# Designing a minibinder against translation initiation factor IF-3

The target is bacterial translation initiation factor IF-3.

Target sequence: MEKRYRVNWQIRAKDVRVIDPDGKQIGIMPLREALRKAEEYGLDLVEVAPNADPPVCRIMDYGKFKYIQSKKAQEAKRKQHAATQIKEIKLRPSTDEHDLQIKLRKIKEFLGDGHKTKVRIIFRGRELAHKEVGEGLMQRILQEVSGIGKPDYQPKFEGRQIVVMLSPLSSKG

Starting binder: SNAVEEFGEELKSKIKDPKNQEIFEAIFEVEVIPAYMVIKEEDGDDVSDEEMDRRQIEKMRPQMEELAKQLNQ

Computed backbone of the complex, before any changes:
Amino acid sequence: MEKRYRVNWQIRAKDVRVIDPDGKQIGIMPLREALRKAEEYGLDLVEVAPNADPPVCRIMDYGKFKYIQSKKAQEAKRKQHAATQIKEIKLRPSTDEHDLQIKLRKIKEFLGDGHKTKVRIIFRGRELAHKEVGEGLMQRILQEVSGIGKPDYQPKFEGRQIVVMLSPLSSKG
Amino acid sequence: SNAVEEFGEELKSKIKDPKNQEIFEAIFEVEVIPAYMVIKEEDGDDVSDEEMDRRQIEKMRPQMEELAKQLNQ
């Protein structure tokens, strides 16, 4: 979150409450005195709570503060994207029991990690003549994962596939 | 992140006056960064996210609890 703060000469208050570089409150003083104290540390005076009476200012390296603030925001954004990434699992109507168990384990893993999981049963060639096979497989998948995930909608046929989106029953960030 | 935010919300919730809650939140949002910087400088870059949160909270706790107490008087 990149808020703008008034710093140094941008601060317009007559008196300010000052927090030192270590986070300790120094007290209330005229703005000119607060600016001198920041200069003595070789740092900036930053108006962190403008709506307080008097406004609260903190002595700190504003350039470094802004750099770290931006870096943390970028890291949080990347982690949020990774955590909410939709995972996809593909199956055929003809998927055998061994492969199905592998796929189910992955679906459960993704749901347990907090990911939405799209499950697609893809029909090819003559398999389209037997949609009931894929529908049965999808019903079995939904039953097997019901304790850890739920469908966002009823599975539906889209062209040559049955598709469902599964959401975790307990969210994880 | 979430643990640090929850810590801040817990302390803020103890403040009765909404204006003072706003003041607390403004100061808390700033103090997260210096605490983070101190831990990165002292402990290096190998600290896990969960351990980072824990160290930030403990670094901030004395001053943030005192601030919340002052704002509730």
């Amino acid at each position: 979150m990149e808020k703008r703060y008034r710093v140094n000469w941008q601060i317009r208050a007559k008196d300010v409450r000052v927090i030192d570089p270590d986070g300790k409150q120094i007290g209330i003083m005229p703005l000119r005195e607060a600016l001198r104290k920041a200069e003595e540390y070789g740092l900036d005076l930053v108006e962190v709570a403008p709506n307080a009476d008097p406004p609260v200012c903190r002595i700190m390296d504003y350039g470094k503060f802004k750099y770290i603030q931006s870096k943390k925001a970028q890291e949080a954004k990347r982690k949020q994207h990774a955590a909410t990434q939709i995972k996809e699992i593909k199956l055929r109507p003809s998927t055998d029991e061994h492969d199905l168990q592998i796929k189910l384990r992955k679906i459960k893993e993704f749901l347990g990690d907090g990911h939405k999981t799209k499950v697609r049963i893809i029909f090819r060639g003559r398999e389209l003549a037997h949609k009931e096979v894929g529908e049965g497989l999808m019903q079995r998948i939904l039953q097997e994962v019901s304790g850890i995930g739920k469908p966002d909608y009823q599975p539906k046929f889209e062209g040559r596939q049955i598709v469902v989106m599964l959401s975790p029953l307990s969210s994880k960030g | 992140s979430n643990a640090v935010e929850e810590f801040g919300e817990e302390l803020k919730s103890k403040i009765k006056d909404p204006k003072n809650q706003e003041i607390f939140e403004a100061i808390f949002e700033v103090e997260v960064i210096p605490a983070y910087m101190v831990i990165k400088e002292e402990d290096g870059d190998d600290v896990s996210d969960e351990e980072m949160d824990r160290r930030q909270i403990e670094k901030m706790r004395p001053q943030m609890e005192e601030l919340a107490k002052q704002l509730n008087q």

All structures and binding effects here are computed rather than measured, so they may be mistaken.

## 1. V30T+I33A+Y36N+L67V

The predicted verdict on V30T+I33A+Y36N+L67V is greatly reduced binding. In the binder's second helix, Ile33 and Tyr36 lie against target Ile68 and Lys72, with Ile33 also reaching Phe65 and Gln69. Ala33 only grazes this target helix, and Asn36 loses touch with it. Thr30 keeps valine's neighbours and adds a hydrogen bond to target Arg58, while Val67 meets target Gly23. Lost nonpolar packing plausibly outweighs these gains. The starting binder remains the parent, the design on which new edits are made.

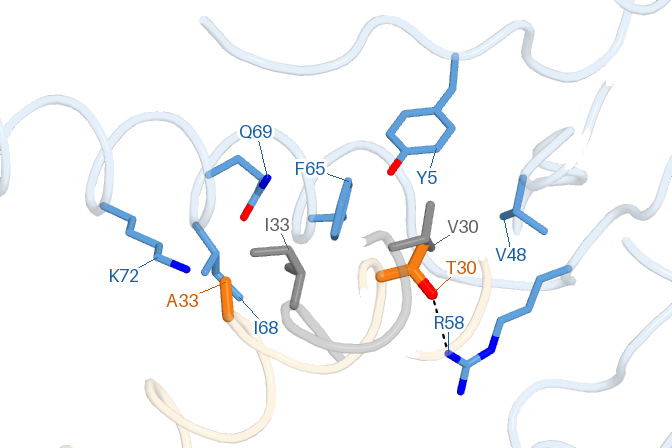
V30T and I33A, with old side chains in gray, new ones in orange, and target residues including Tyr5, Phe65 and Ile68 in blue. These views use one predicted model apiece and draw its polar contacts as dashes; only those that persist from model to model count as bonds in the text.

## 2. I23T+P34S+D49E

In the model, I23T+P34S+D49E renders the binder stickier toward the target. Thr23 sits against target Ala52 as isoleucine does, and Glu49 preserves the salt bridge to target Lys79. Ser34 touches target Arg58 more lightly than proline does. Elsewhere, binder Ile27 gains target Ile19, and binder Ile33 loses target Lys72. These shifts do not clearly explain the gain, though removing a proline may steady the second helix. This variant becomes the parent.

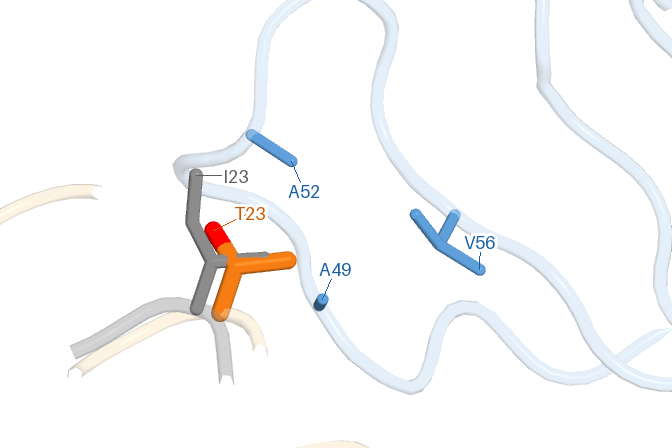
I23T beside target Ala49, Ala52 and Val56.

## 3. E22W+I27V+E31V

For the E22W+I27V+E31V variant, we'd expect binding to be much weaker than the parent's. Val31 gives up glutamate's salt bridge to target Arg58, and Trp22 drops the hydrogen bond to target Asn51. Val27, a carbon shorter than isoleucine, scarcely reaches Ile19 and Val56 on the target's strands. Any of these losses could contribute, and the parent is kept.

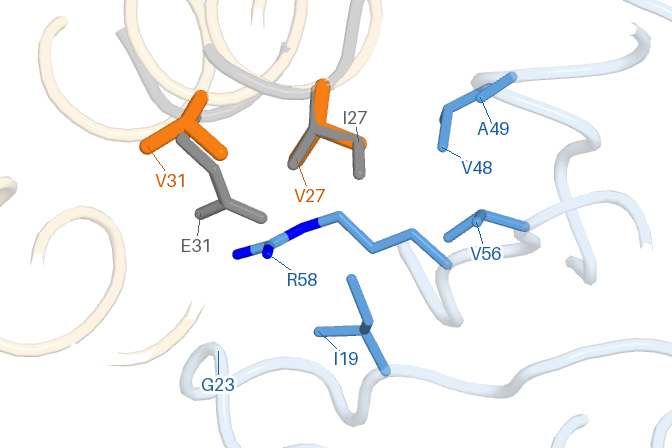
I27V and E31V near target Ile19, Val56 and Arg58.

## 4. E22D+V30T+E41D+Q63L

For the E22D+V30T+E41D+Q63L variant, predicted binding deteriorates sharply. The shorter Asp22 loses the hydrogen bond to target Asn51. Thr30 loses target Met60 and puts a hydroxyl among target Tyr5, Val48 and Phe65, where shedding its water is probably costly. Asp41 still pairs with target Lys64, and Leu63 adds packing against target Ile19, so the first two edits are the likelier causes. None is carried forward.

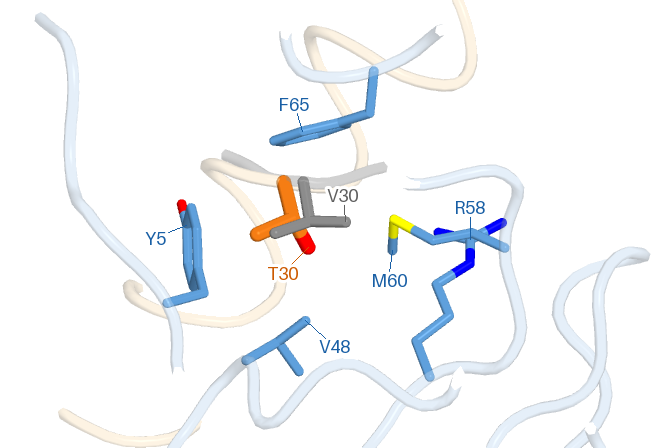
V30T among target Tyr5, Val48, Arg58, Met60 and Phe65.

## 5. A26L+E49Q+L67H

When A26L+E49Q+L67H is applied, modelled binding stays about the same. Leu26 rests on target Ala49 just as alanine does. Neutral Gln49 forfeits the salt bridge to target Lys79, and binder Glu22 loses its bond to target Asn51. However, where Leu67 only brushes target Gln25, His67 packs against target Ile19 and Gln25 and hydrogen-bonds to Gln25 and the Gly23 backbone. Gains and losses may cancel, and the parent stays.

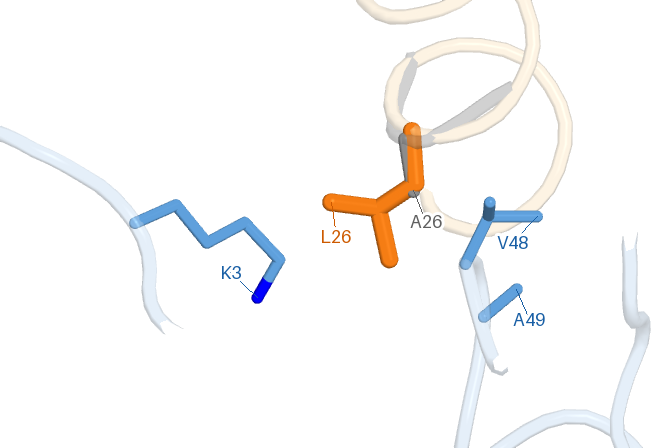
A26L beside target Lys3, Val48 and Ala49.

## 6. T23L+V30Q+M37K+Q70Y

The predicted affinity of T23L+V30Q+M37K+Q70Y, set against the parent, comes out far behind. The variant cannot be placed reliably on the target, so we can reason only from the old contacts. Gln30 would bring an amide into valine's largely nonpolar pocket, and Lys37 would put a positive charge beside target Lys64. The other edits may disturb contacts with target Ala52 and Gln25. The parent is retained.

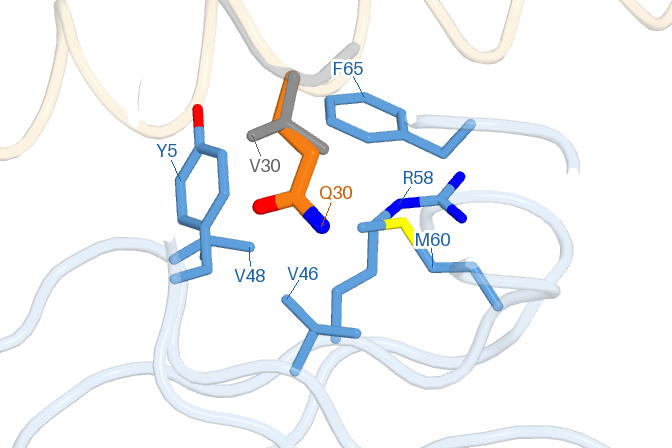
V30Q, with the variant laid onto the parent's pose, among target Tyr5, Val48, Met60 and Phe65.

## 7. T23F+I27M+S34E+Y36E

The computed verdict on T23F+I27M+S34E+Y36E is much poorer binding. Again, no trustworthy bound arrangement emerges. In the parent, Ser34 lies near target Met60 and Phe65, and Tyr36 covers target Ile68, so both glutamates would face greasy surfaces. Phe23 and Met27 might also fit badly around target Ala52 and Val56. The cause remains uncertain, and the edits are dropped.

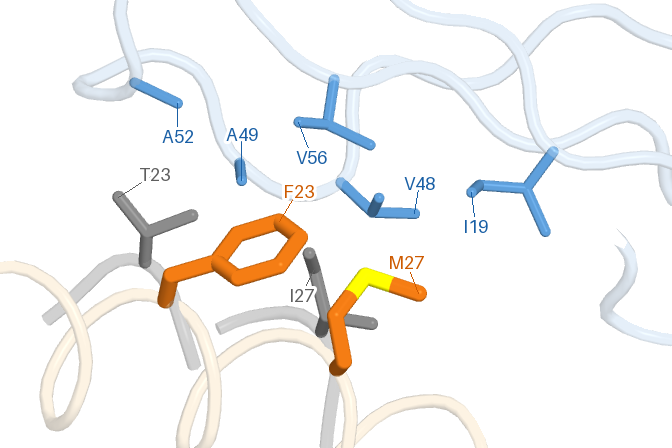
I27M and T23F near target Ile19, Ala49, Ala52 and Val56.

## 8. T23M+A26M+Q70Y

As modelled, T23M+A26M+Q70Y makes the binder far less sticky toward the target. Met23 keeps target Ala52 and adds Val56, Met26 stays on target Ala49, and Tyr70 trades the hydrogen bond with target Gln25 for one with Arg17. The contacts do not account for so large a fall. One possibility is that long, flexible methionines gain too little on this surface to repay being held still. The parent stands.

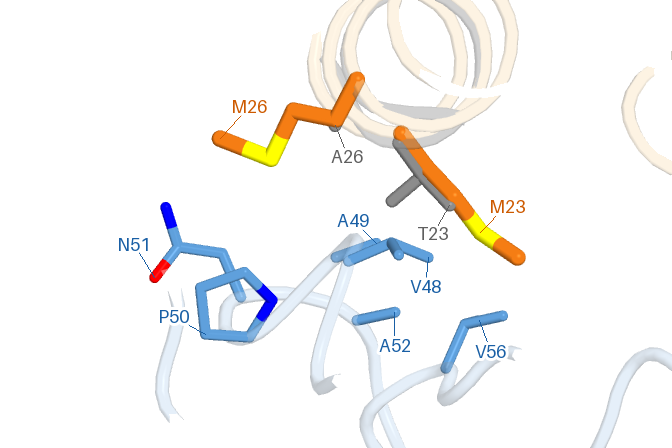
A26M and T23M beside target Ala49, Asn51, Ala52 and Val56.

## 9. E31R+S34L+E41D+Q70H

We'd expect E31R+S34L+E41D+Q70H to bind more weakly than the parent. Arg31 replaces the salt bridge to target Arg58 with a nearby like charge, and His70 loses the hydrogen bond to target Gln25. Asp41 keeps its pairing with target Lys64. Leu34 settles against target Arg58, Met60 and Phe65, which serine hardly reaches, so a useful edit could be hidden among harmful ones. The parent is unchanged.

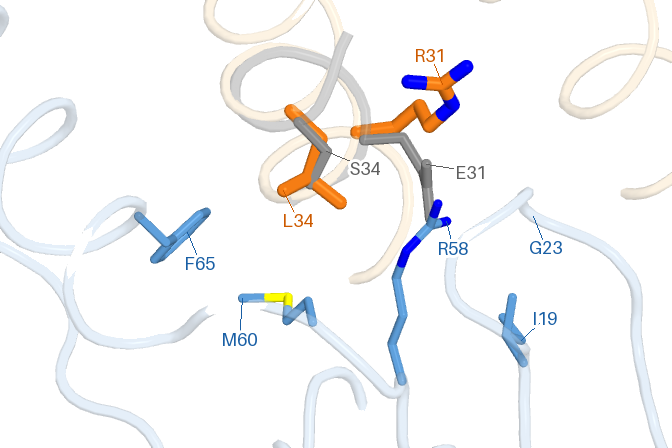
S34L and E31R around target Arg58, Met60 and Phe65.

## 10. K19H+T23W+E41D

With K19H+T23W+E41D, binding is predicted to deteriorate severely. There is no dependable pose to inspect. The parent's Lys19 only skims target Asn51, and Asp41 holds its salt bridge in variants 4 and 9. Suspicion therefore falls on Trp23, whose large ring may crowd the target loop at Ala52, although this edit is not tested alone. We keep the parent.

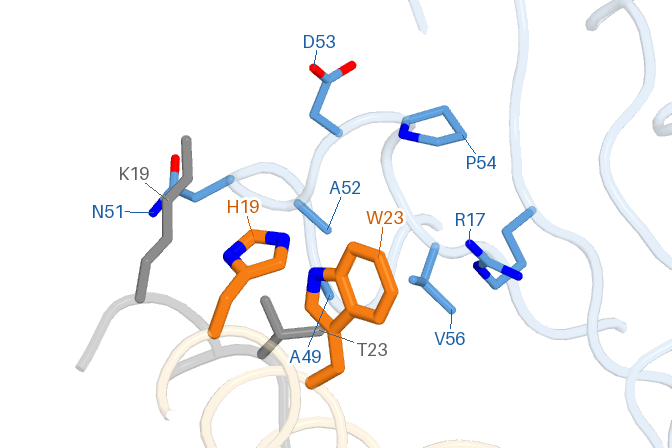
T23W and K19H near target Asn51, Ala52, Pro54 and Val56.

## 11. A3P+S34M+M37I+Q63S

When A3P+S34M+M37I+Q63S is applied, the hold on the target is expected to strengthen. Met34 turns serine's glancing contact into packing against target Arg58, Met60 and Phe65, much as leucine does in variant 9, but now binder Glu31 is still present. Ile37 keeps methionine's contacts with target Lys64 and Ile68. Ser63 largely lets go of target Gly23, and position 3 has no stable contact before or after. Filling the space at 34 is the most plausible benefit, but all four edits pass together into the new parent.

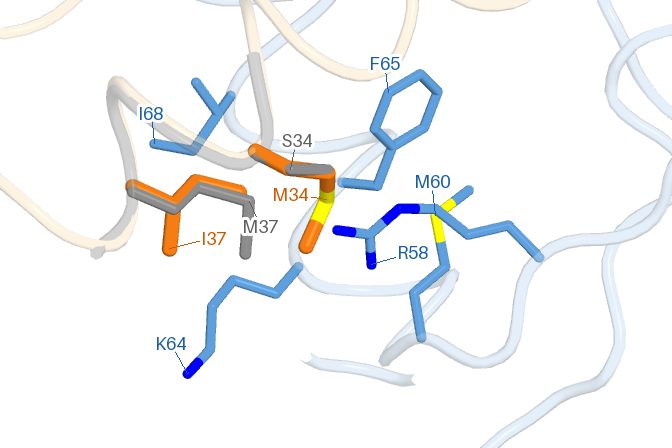
M37I and S34M against target Arg58, Met60, Lys64, Phe65 and Ile68.

## 12. V30Q+I37A+E49Q

The computed affinity of V30Q+I37A+E49Q falls far behind the parent's. As in the earlier variant with Gln30, the binder's placement is uncertain. Judging from the parent, Gln30 would disrupt nonpolar packing, Ala37 would uncover target Lys64 and Ile68, and Gln49 would remove the charge paired with target Lys79. Since variant 5 tolerates E49Q, the other two edits look more suspect. All are discarded.

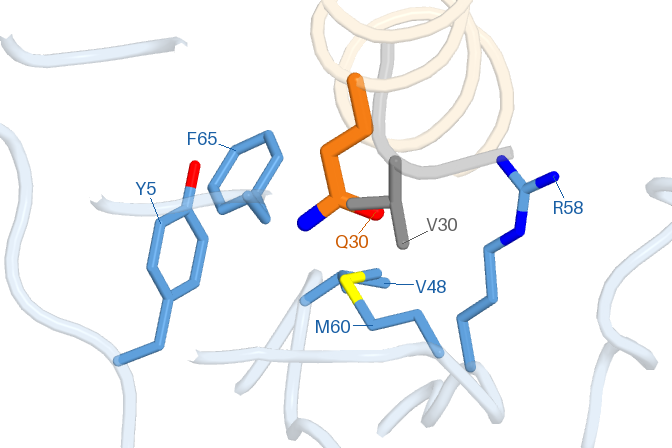
V30Q beside target Tyr5, Val48, Arg58, Met60 and Phe65.

## 13. K19Y+E22L+E31Y

The verdict on K19Y+E22L+E31Y is a predicted reduction in binding. Tyr31 finds new packing against target Ile19 and Gly23 and hydrogen-bonds to the Gly23 backbone, but the salt bridge to target Arg58 is gone. Leu22 cannot reproduce glutamate's hydrogen bond to target Asn51, and Tyr19 makes no lasting contact. The new ring contacts apparently fail to repay the lost polar ones, so the parent stays.

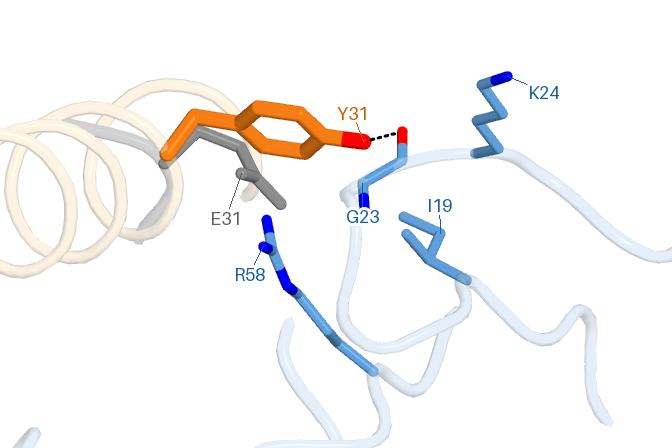
E31Y near target Ile19, Gly23, Lys24 and Arg58.

## 14. T23V+V30L+M34Q+E49D

In the prediction, T23V+V30L+M34Q+E49D leaves the binder much less sticky toward the target. Every edited position keeps its partners, so the contacts alone offer no explanation. Leu30 may have an awkward shape for the space that valine fills, and Gln34 sets a polar amide against target Met60 and Phe65. Touching the same residues need not mean fitting them equally well. These edits are not kept.

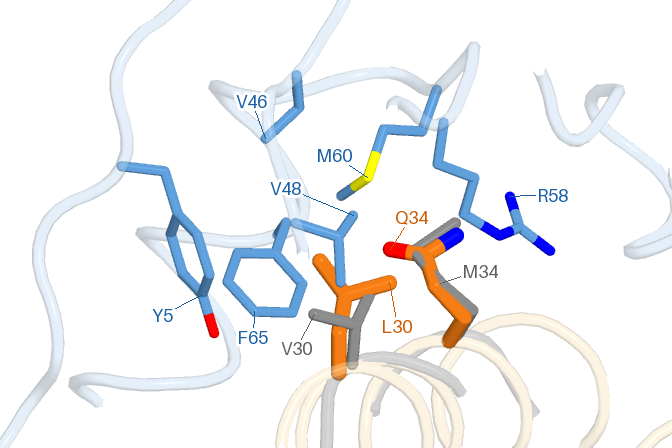
V30L and M34Q among target Tyr5, Val48, Arg58, Met60 and Phe65.

## 15. A26Y+I27M+E31D

For A26Y+I27M+E31D, we'd expect weaker binding than the parent's. Tyr26 extends beyond target Ala49 to Lys3 and Asn51, and Met27 retains target Ile19 and Val56. Asp31 keeps the salt bridge to target Arg58 but no longer packs against it. Binder Thr23, Val30 and Tyr36 also lose target Ala52, Met60 and Lys72, respectively, suggesting that the helix sits less snugly. The parent remains.

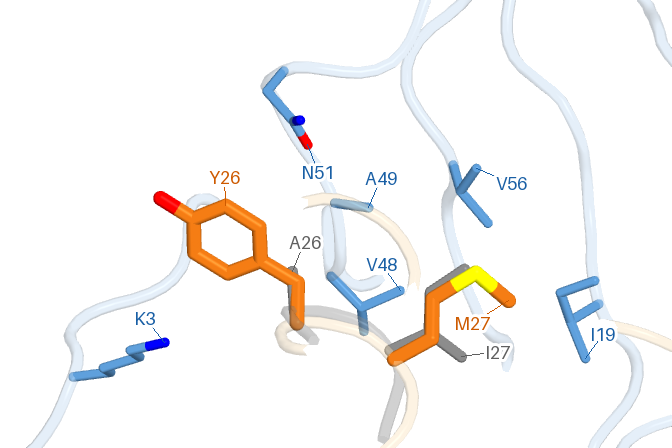
I27M and A26Y near target Lys3, Ile19, Ala49, Asn51 and Val56.

## 16. V30L+E41Q+L67S+Q70N

For the V30L+E41Q+L67S+Q70N variant, modelled binding deteriorates greatly. Gln41 loses the salt bridge to target Lys64. The shorter Asn70 gives up the hydrogen bond to target Gln25, although Ser67 supplies another. Leu30 again keeps valine's neighbours in a variant that fares badly, which is consistent with a shape mismatch, but its effect cannot be separated from the lost charge. The parent is kept.

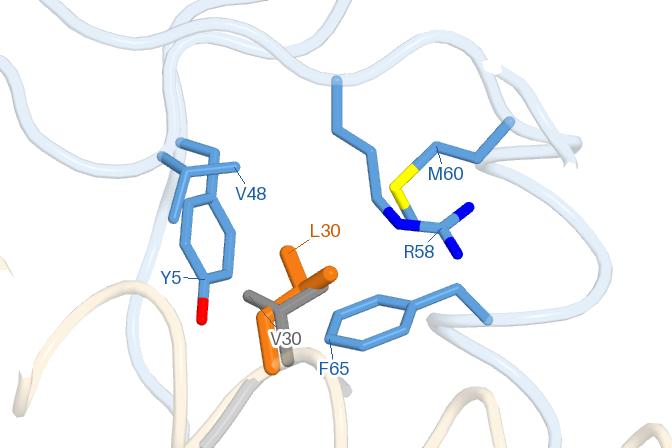
V30L surrounded by target Tyr5, Val48, Arg58, Met60 and Phe65.

## 17. A26V+E31A+M34E

When A26V+E31A+M34E is applied, binding is expected to weaken drastically. Ala31 removes the salt bridge to target Arg58. Glu34 touches that arginine without restoring the bridge, and probably pays for holding a charge against target Met60 and Phe65. Val26 stays on target Ala49, while binder Glu22, Ile27 and Val30 lose target Asn51, Ile19 and Met60, respectively. The edits are set aside.

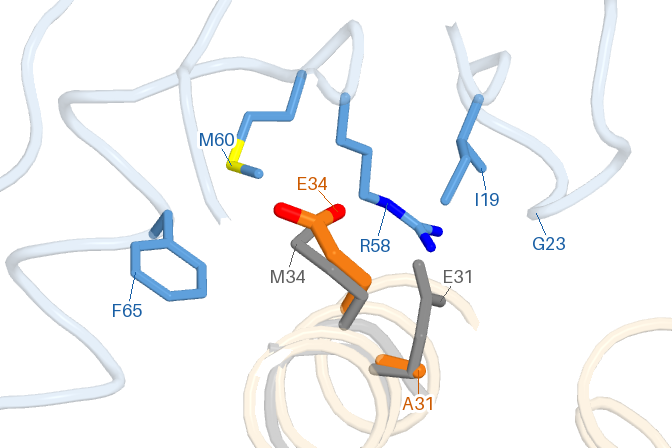
M34E and E31A around target Arg58, Met60 and Phe65.

## What this target wants from a binder

The best design is variant 11, which is predicted to bind far better than the starting binder and differs from it by A3P+I23T+P34M+M37I+D49E+Q63S.

Final binder: SNPVEEFGEELKSKIKDPKNQETFEAIFEVEVIMAYIVIKEEDGDDVSEEEMDRRQIEKMRPSMEELAKQLNQ

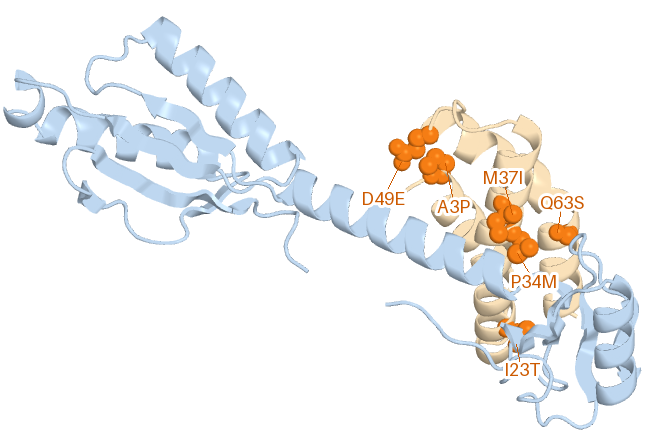
The whole final complex, with the target in pale blue, the binder in pale orange and side chains that differ from the start as orange spheres.

The predictions favor a closely fitted nonpolar face on the binder's second helix. Because edits always come in groups, each preference is an inference. At the centre, binder Val30 fits among target Tyr5, Val48, Met60 and Phe65, and a long nonpolar residue such as Met34 covers target Arg58, Met60 and Phe65. Binder Ile27 rests on the target's strands, while Ile33, Tyr36 and Ile37 cover the target helix around Ile68. The modest side chains of binder Thr23 and Ala26 suit target Ala52 and Ala49, though leucine at 26 appears tolerable.

Around this face, the predictions favor acidic partners for the target's basic residues, especially binder Glu31 for Arg58, along with Glu41 for Lys64 and Glu49 for Lys79. Binder Glu22 and Gln70 add hydrogen bonds to target Asn51 and Gln25.

They disfavor polar or larger residues at binder position 30, glutamate or glutamine at 34, and bulky rings at 23. They also argue against trimming the side chains at 27, 33, 36 and 37, and against replacing Glu31, even with a residue that gains other contacts.